A site that mixes exposed hydrophobic side chains with polar and charged ones poses a chemical problem: a binder must cover the nonpolar surface while compensating any polar group that it cuts off from water. Our example is a largely helical site on a DUF4760 domain-containing protein from Vibrionaceae, and the binder is a 63-residue minibinder. Every structure and every effect on binding described here is computed, not measured.

Target sequence: MDISSALIALLSASFGATFTFWGQRKLLEQRVSLEFQVKQSERLEETRKLELGKLEEKIEEAHVIASELGWEFSLTVLNIDWEANMSLSEYDIKYKALLDKCSRLQVLVDLYVPHLSEDVNKISGNMNMYWGNFRNVLSRTHQGVKPNEMGSVFDSAVKYSRLIPEQAYSLKYELSEFYRTKASRNEC

Starting binder sequence: PTDAQRARAHRRFFDVYIERAKEKGEDPEEVLEVAAEQAAENSDNDEVIAAIRELYEEVLRSL

This is the structural model for those sequences.
């Protein structure tokens, strides 16, 4: 073996080892970077799923409350309560419980779907008008006033008994559309 | 309440419109039909709507 061939072999082996070392180091750095990106993506996806699940829960609760308010302030319930000759104290207790639910609905919408907050405010205002007018119908009924002599308080109560169910239905539609839009974006 | 109870709760409601029609000299059938449609529009199912219309027909026959 001549000295020139041994030197060439030694230099070639050293150069090959250096390239292998730098190549392995660069590959390791890429692998660590890719693993970090995958972990980051997994954490973001987990957070997104938790947030969407929470949103779904809150939208469902808001939708249930809106359905209840639409029913309880409907023309049908107005007439049920009227035909039952509901006492004013019983009616006021019922109304206060429904106000608490409307307040919960307002909280849910203000926090999770704030562009619909005004729609809940309108429902709340119309609930107060319904209560004032129909309470008067009940009061006059207890005093012996005939149904055809109720006048404008009856007409006003009927007006709000149409507005509130329509507004509750519209709110339920908007809540459903908001969730569907959010769920659809997360597929991309 | 049952669907029948929900429908029959509209009796006082119809009585208001019948009496107003008599006072104005209007056709009670026409006024009652409008009132029945209003009541039906507020209903949440077809069985209650049908029962409201049955009440409408009963009230109409009593005129």
């Amino acid at each position: 073996m001549d000295i020139s061939s041994a030197l060439i072999a030694l230099l070639s082996a050293s150069f090959g080892a250096t390239f292998t070392f730098w190549g392995q180091r660069k590959l390791l750095e890429q692998r660590v970077s890719l693993e970090f990106q995958v972990k980051q993506s997994e954490r973001l996806e987990e957070t997104r799923k938790l947030e969407l699940g929470k949103l779904e829960e809150k939208i469902e609760e808001a939708h249930v409350i809106a359905s209840e308010l639409g029913w309880e302030f409907s023309l049908t319930v107005l007439n049920i309560d009227w035909e039952a000759n509901m006492s004013l104290s019983e009616y006021d207790i019922k109304y206060k419980a429904l106000l608490d639910k409307c307040s919960r609905l307002q909280v849910l919408v203000d926090l999770y779907v704030p562009h619909l907050s005004e729609d809940v405010n309108k429902i709340s205002g119309n609930m107060n008008m319904y209560w004032g007018n129909f309470r008067n119908v009940l009061s006059r009924t207890h005093q012996g006033v005939k149904p055809n002599e109720m006048g404008s308080v009856f007409d006003s109560a009927v007006k709000y008994s149409r507005l509130i169910p329509e507004q509750a239905y519209s709110l339920k539609y908007e809540l459903s559309e908001f969730y569907r839009t959010k769920a659809s974006r997360n597929e991309c | 309440p049952t669907d029948a109870q929900r429908a029959r709760a509209h009796r006082r409601f119809f009585d208001v419109y019948i009496e107003r029609a008599k006072e104005k000299g209007e056709d009670p059938e026409e006024v009652l039909e409008v009132a029945a449609e209003q009541a039906a529009e507020n209903s949440d199912n077809d069985e209650v709507i049908a029962a409201i219309r049955e009440l409408y027909e009963e009230v109409l026959r009593s005129l």

Each candidate is made from the running best, initially the starting binder, and compared with it. Replacements are always in the binder.

Candidate 1 is E23D, in helix 1, where the glutamate only grazes target N148. Predicted affinity decreases, and the starting binder stays. The variant cannot be placed on the target with confidence. Aspartate keeps the charge but is one methylene shorter, so reach may matter, although so faint a contact explains little.

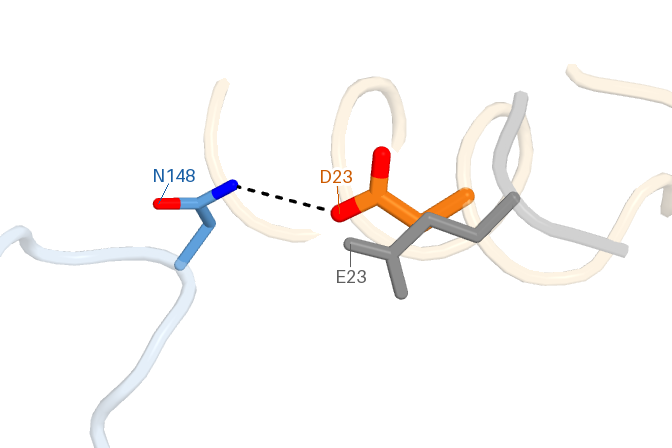
E23D near target N148, with the old side chain in gray, the new one in orange and target residues in blue. Dashes in these pictures mark polar contacts in a single prediction; the description keeps to bonds found in a majority of the models.

Candidate 2, Y17Q, replaces a helix 1 tyrosine that rests against target F154. The change is expected to hurt and is dropped. No reliable binding geometry emerges. Glutamine probably cannot supply the broad, flat surface that an aromatic ring offers a phenylalanine.

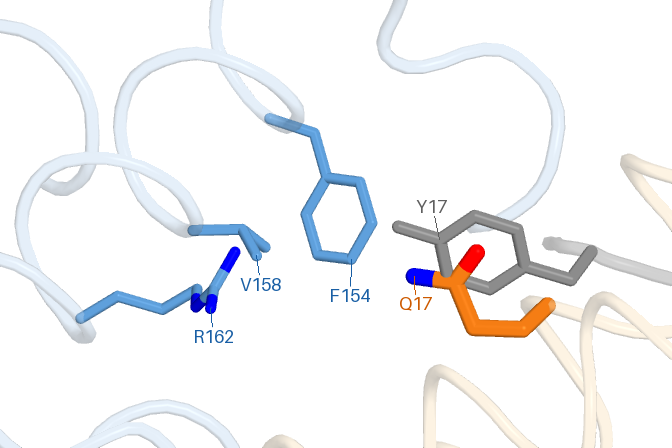
Y17Q with target F154, V158 and R162.

Candidate 3 is S43L, at a loop serine with no lasting contact to the target. It is predicted to boost binding greatly and becomes the running best. The leucine lies against target W71, plausibly covering indole surface that a small polar residue leaves exposed.

Other contacts shift too. Binder P1 meets target I80, binder R8 forms a salt bridge with target E83, and binder H10 hydrogen-bonds to target T76, while binder R12 loses its hydrogen bonds to target W82 and N85. The benefit may therefore extend beyond the new leucine contact.

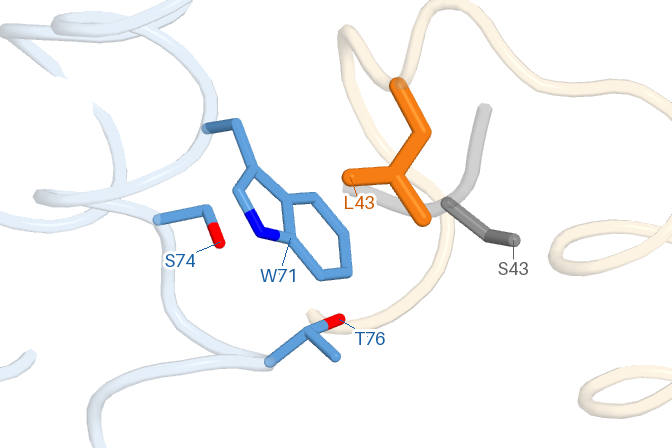
S43L beside target W71, S74 and T76.

In candidate 4, V48L alters a helix 3 valine that does not consistently reach the target. Predicted affinity increases, so the running best now carries S43L+V48L. Leucine extends one carbon farther and touches target W71, which suggests that reach is the advantage. Binder R6 also settles against that ring. Binder R12 regains its hydrogen bond to the backbone of target W82 and takes over the salt bridge to target E83 from binder R8.

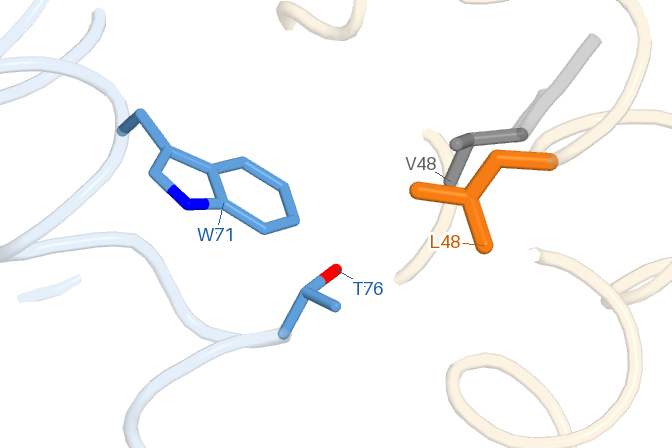
V48L with target W71 and T76.

Candidate 5 is R20S+E41K. In helix 1, R20 forms a salt bridge with target D155; in the loop, E41 pairs with target R162 while lying near the like charge of target E166. The combination is predicted to destabilize the complex severely and is discarded. S20 has no stable partner, and K41 pairs with target E166 in place of R162. The new salt bridge apparently fails to repay those lost, though the cost cannot be divided between the replacements.

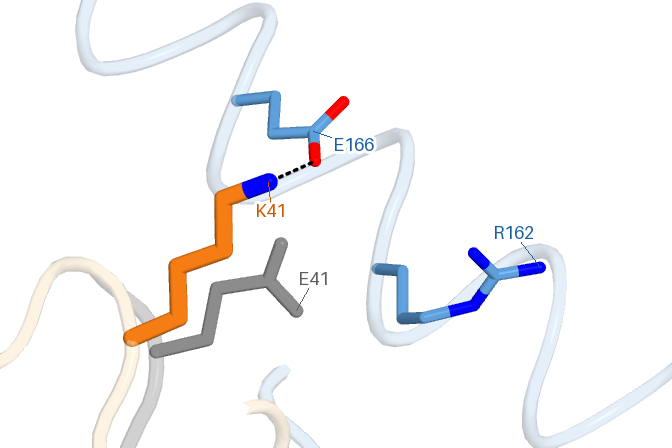
E41K with target R162 and E166.

Candidate 6, R12V+R20D, changes two helix 1 arginines. R12 lies against target W82, E83 and P147, hydrogen-bonds to N85 and the W82 backbone, and forms a salt bridge with E83. R20 pairs with target D155. Predicted affinity decreases sharply, leaving the running best unchanged. The modelled placement is uncertain, but chemistry suggests two causes: valine lacks arginine's polar tip, and aspartate would face a like charge on target D155.

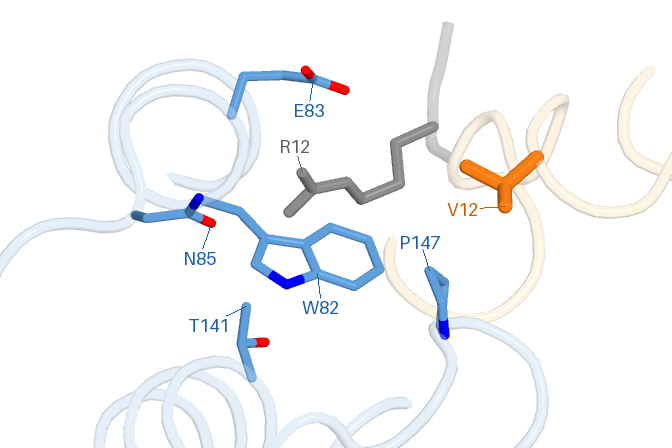
R12V laid onto the earlier design's pose, among target W82, E83, N85 and P147.

Candidate 7 makes the single replacement R12W, at the arginine that engages target W82, E83, N85 and P147. This is expected to hurt badly and is not kept. No dependable arrangement of the complex is found. Tryptophan has ample surface for packing, but its rigid, neutral ring presumably cannot reproduce the interactions of a flexible, charged side chain.

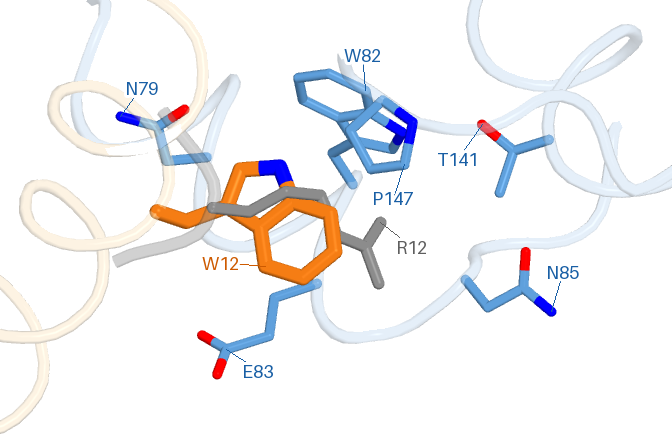
R12W among target N79, W82, E83, N85 and P147.

Candidate 8 is F13D+L43M. F13, in helix 1, sits among target L75, N79, F154 and V158, whereas L43 by now only brushes target W71 and T76. The pair is predicted to diminish binding greatly and is set aside. Its new contacts cannot be assigned reliably. Pushing a carboxylate into a mostly hydrophobic patch is a likely penalty, since it must shed water, but the methionine's effect is not separated out.

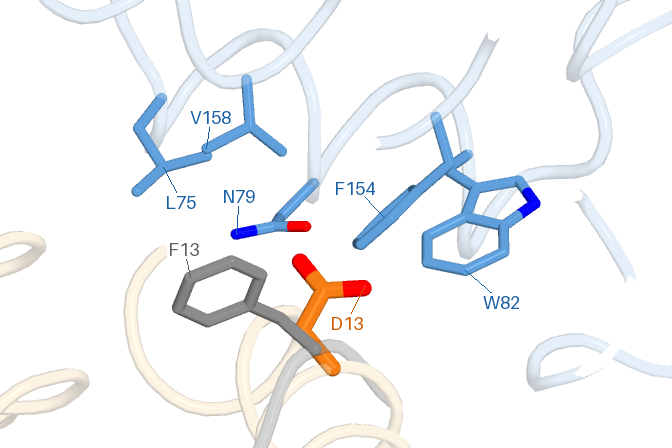
F13D superimposed on the earlier design's pose, with target L75, N79, F154 and V158.

With candidate 9, R12Y, tyrosine replaces the arginine that lies along target W82 and pairs with target E83. A large decrease in predicted affinity follows, and the arginine stays. How this variant would sit is unclear. A phenolic hydroxyl can donate a hydrogen bond, but it is probably a poor substitute for a positive guanidinium group with several donors.

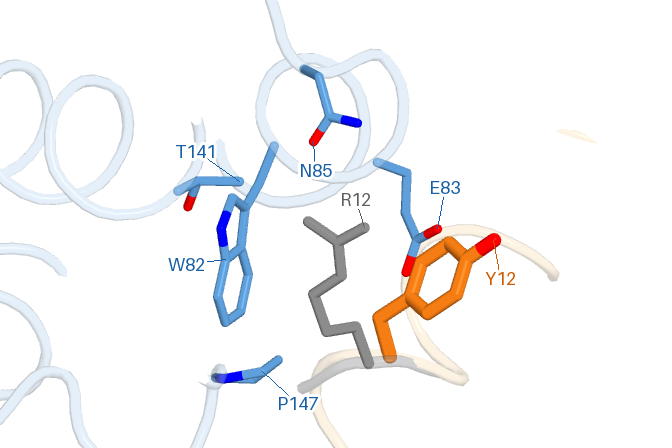
R12Y laid onto the earlier design's pose, near target W82, E83, N85 and P147.

Candidate 10, D44Y, replaces a loop aspartate that forms a salt bridge with target K172. It is predicted to destabilize the complex and is not adopted. The tyrosine leans on target Y169, while binder N42 loses contact with target P165. Here an aromatic contact seems to be worth less than the charge pair it displaces.

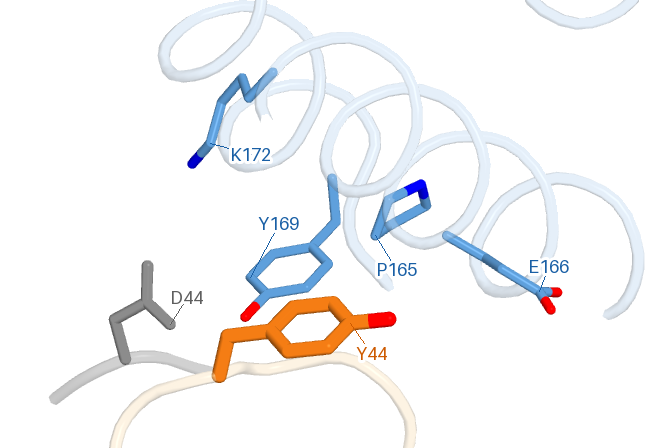
D44Y with target P165, E166, Y169 and K172.

Candidate 11 is R12N, at the arginine contacting target W82, E83, N85 and P147. The replacement is expected to hurt considerably, so the running best stands. Asparagine still touches target W82 but makes none of the arginine's polar bonds. Polarity alone appears insufficient: taken with the other variants here, the result points to a need for length and positive charge together.

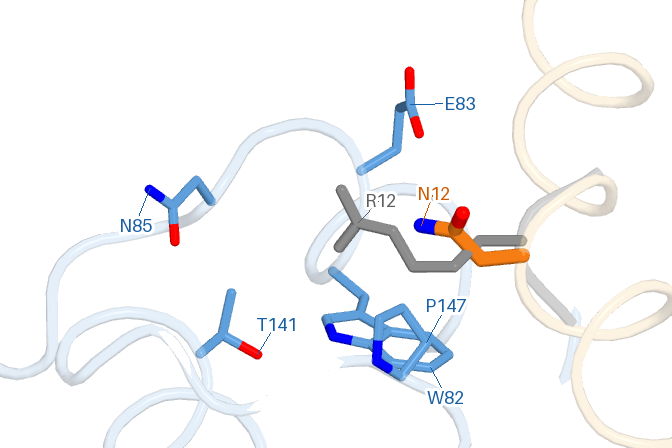
R12N among target W82, E83, N85 and P147.

Candidate 12, R20N+A39Y, changes the partner of target D155 and a helix 2 alanine that lightly touches target L75 and T76. Predicted affinity decreases steeply, and neither replacement is retained. The variant has no trustworthy placement. Loss of the salt bridge, crowding by the much larger tyrosine, or both could be responsible.

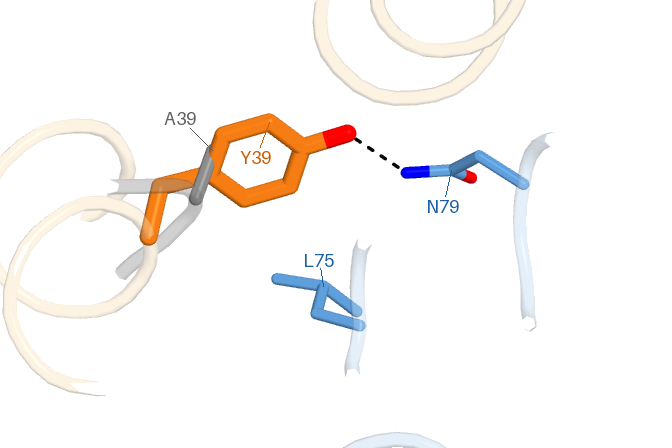
A39Y beside target L75 and N79.

In candidate 13, E41R+D44Y replaces the loop carboxylates that pair with target R162 and K172, respectively. Together they are predicted to diminish binding markedly and are dropped. R41 scarcely meets target R162, now a like charge, and Y44 rests on target Y169. Because the loss exceeds that of D44Y alone, the charge reversal probably adds a cost of its own.

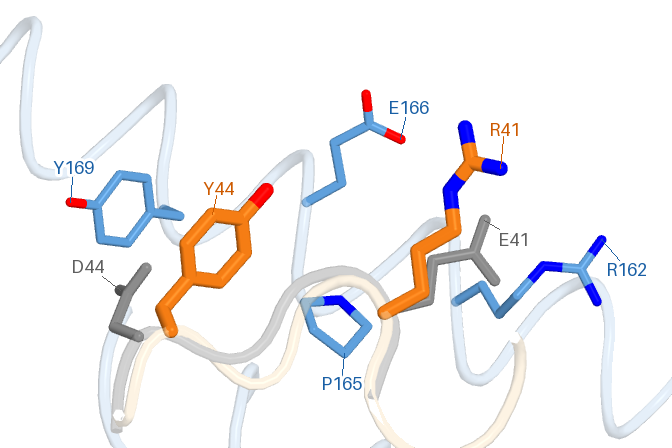
E41R+D44Y, with the old binder laid onto the new pose, near target R162, P165, E166 and Y169.

Candidate 14 is H10L+V16M, both in helix 1. H10 hydrogen-bonds to target T76 and fits against T76 and N79, while V16 touches target P147, N148 and F154. The pair is predicted to destabilize the complex strongly and goes no further. L10 hardly reaches the histidine's partners, and M16 keeps target P147 and F154 but trades N148 for W82. Binder R12, F13 and E23 also lose contacts. The missing hydrogen bond or displacement by the longer methionine might explain this, and the candidate does not distinguish them.

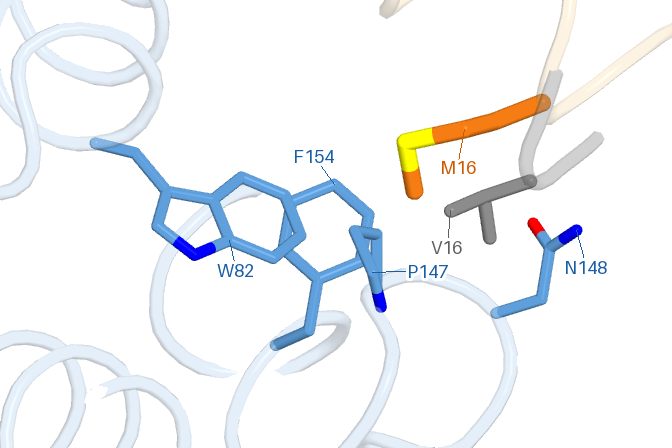
V16M with target W82, P147, N148 and F154.

Candidate 15, E41M, puts a neutral side chain where glutamate pairs with target R162 and sits close to target E166. Predicted affinity decreases greatly, so glutamate remains. Methionine still lies against target R162 but cannot form the salt bridge, and binder R6 and R12 lose some packing. The attraction to target R162 seems to outweigh any repulsion from E166, consistent with the candidates bearing lysine or arginine here.

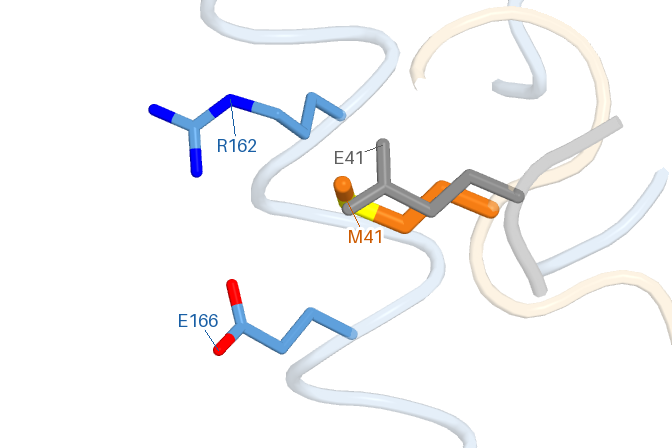
E41M near target R162 and E166.

Candidate 16 is R6K+Q38M. R6, in helix 1, lies against target W71 and I80, and Q38, in helix 2, against target R162. The combination is expected to help, and both replacements join the running best. K6 and M38 keep the same partners, so the contacts do not explain the gain. Methionine may suit the aliphatic stem of target R162, or lysine may fit its hydrophobic neighbours better, but neither can be credited alone.

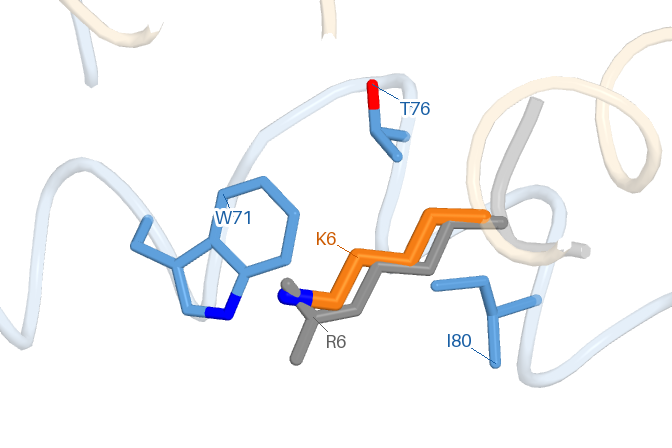
R6K with target W71, T76 and I80.

Candidate 17, L43G, removes a loop side chain that only skims target W71 and T76. It is predicted to diminish binding, and leucine is kept. Glycine makes no persistent contact, and binder H10 loses its packing against target L75 and its hydrogen bonds to T76 and N79. Since leucine is favored over both serine and glycine, it may help position neighbouring parts of the interface even when its own contact is light.

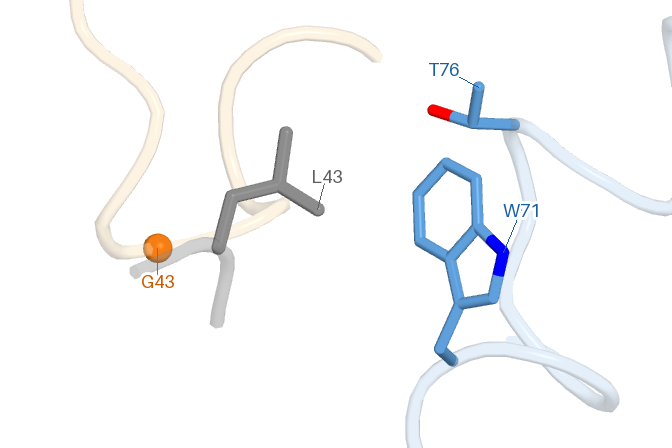
L43G beside target W71 and T76.

Candidate 18 is F13I, at the helix 1 ring surrounded by target L75, N79, F154 and V158. Predicted affinity is essentially unchanged, and the running best keeps phenylalanine. Isoleucine retains only target N79 and F154, and binder R12 loses its salt bridge to target E83, so the contacts do not account for the even outcome. Hydrophobic character may matter more here than aromaticity, which would also fit the candidate containing F13D.

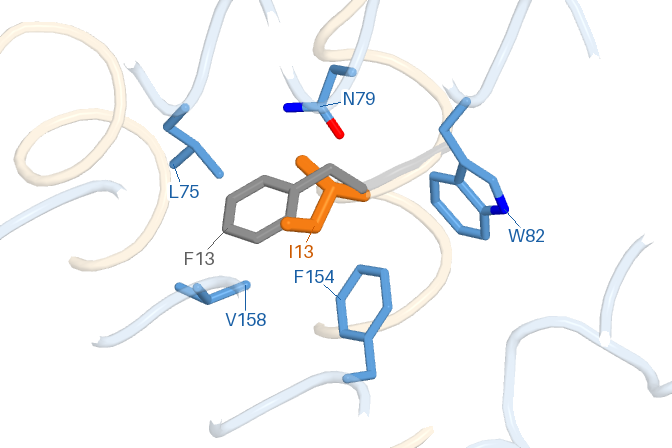
F13I among target L75, N79, F154 and V158.

The best design overall is candidate 16, carrying R6K+Q38M+S43L+V48L. Its predicted affinity is far above that of the starting binder, and its interface is modelled with confidence.

Final binder sequence: PTDAQKARAHRRFFDVYIERAKEKGEDPEEVLEVAAEMAAENLDNDELIAAIRELYEEVLRSL

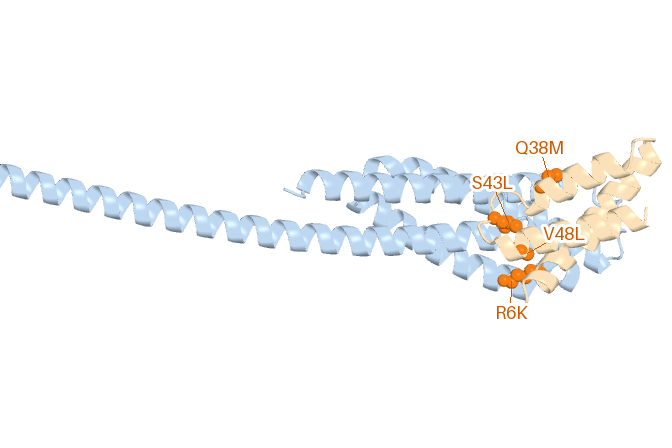
The whole final complex, with the target in pale blue, the binder in pale orange and side chains that differ from the start as orange spheres.

The predictions favor a binder whose helix 1 carries most of the interface. Position 12 calls for arginine, which reaches target W82, E83, N85 and P147. Position 13 takes a hydrophobic side chain, phenylalanine or isoleucine, against target F154. Tyrosine is preferred to glutamine at 17, and glutamate to aspartate at 23, near target N148. Binder H10 at target T76 and N79, V16 at target P147, and R20 at target D155 also seem worth keeping, although they are changed only in combinations.

Beyond that helix, the predictions favor leucines at binder positions 43 and 48, near target W71, and acidic residues at 41 and 44, opposite target R162 and K172. Lysine at 6 and methionine at 38 are supported as a pair. The changes to avoid are trading these salt bridges for nonpolar packing, stripping the side chain from position 43 and, probably, placing charge in the hydrophobic patch or against a like charge. Added hydrophobic surface is expected to help most where it approaches target W71 and leaves the binder's charged anchors in place.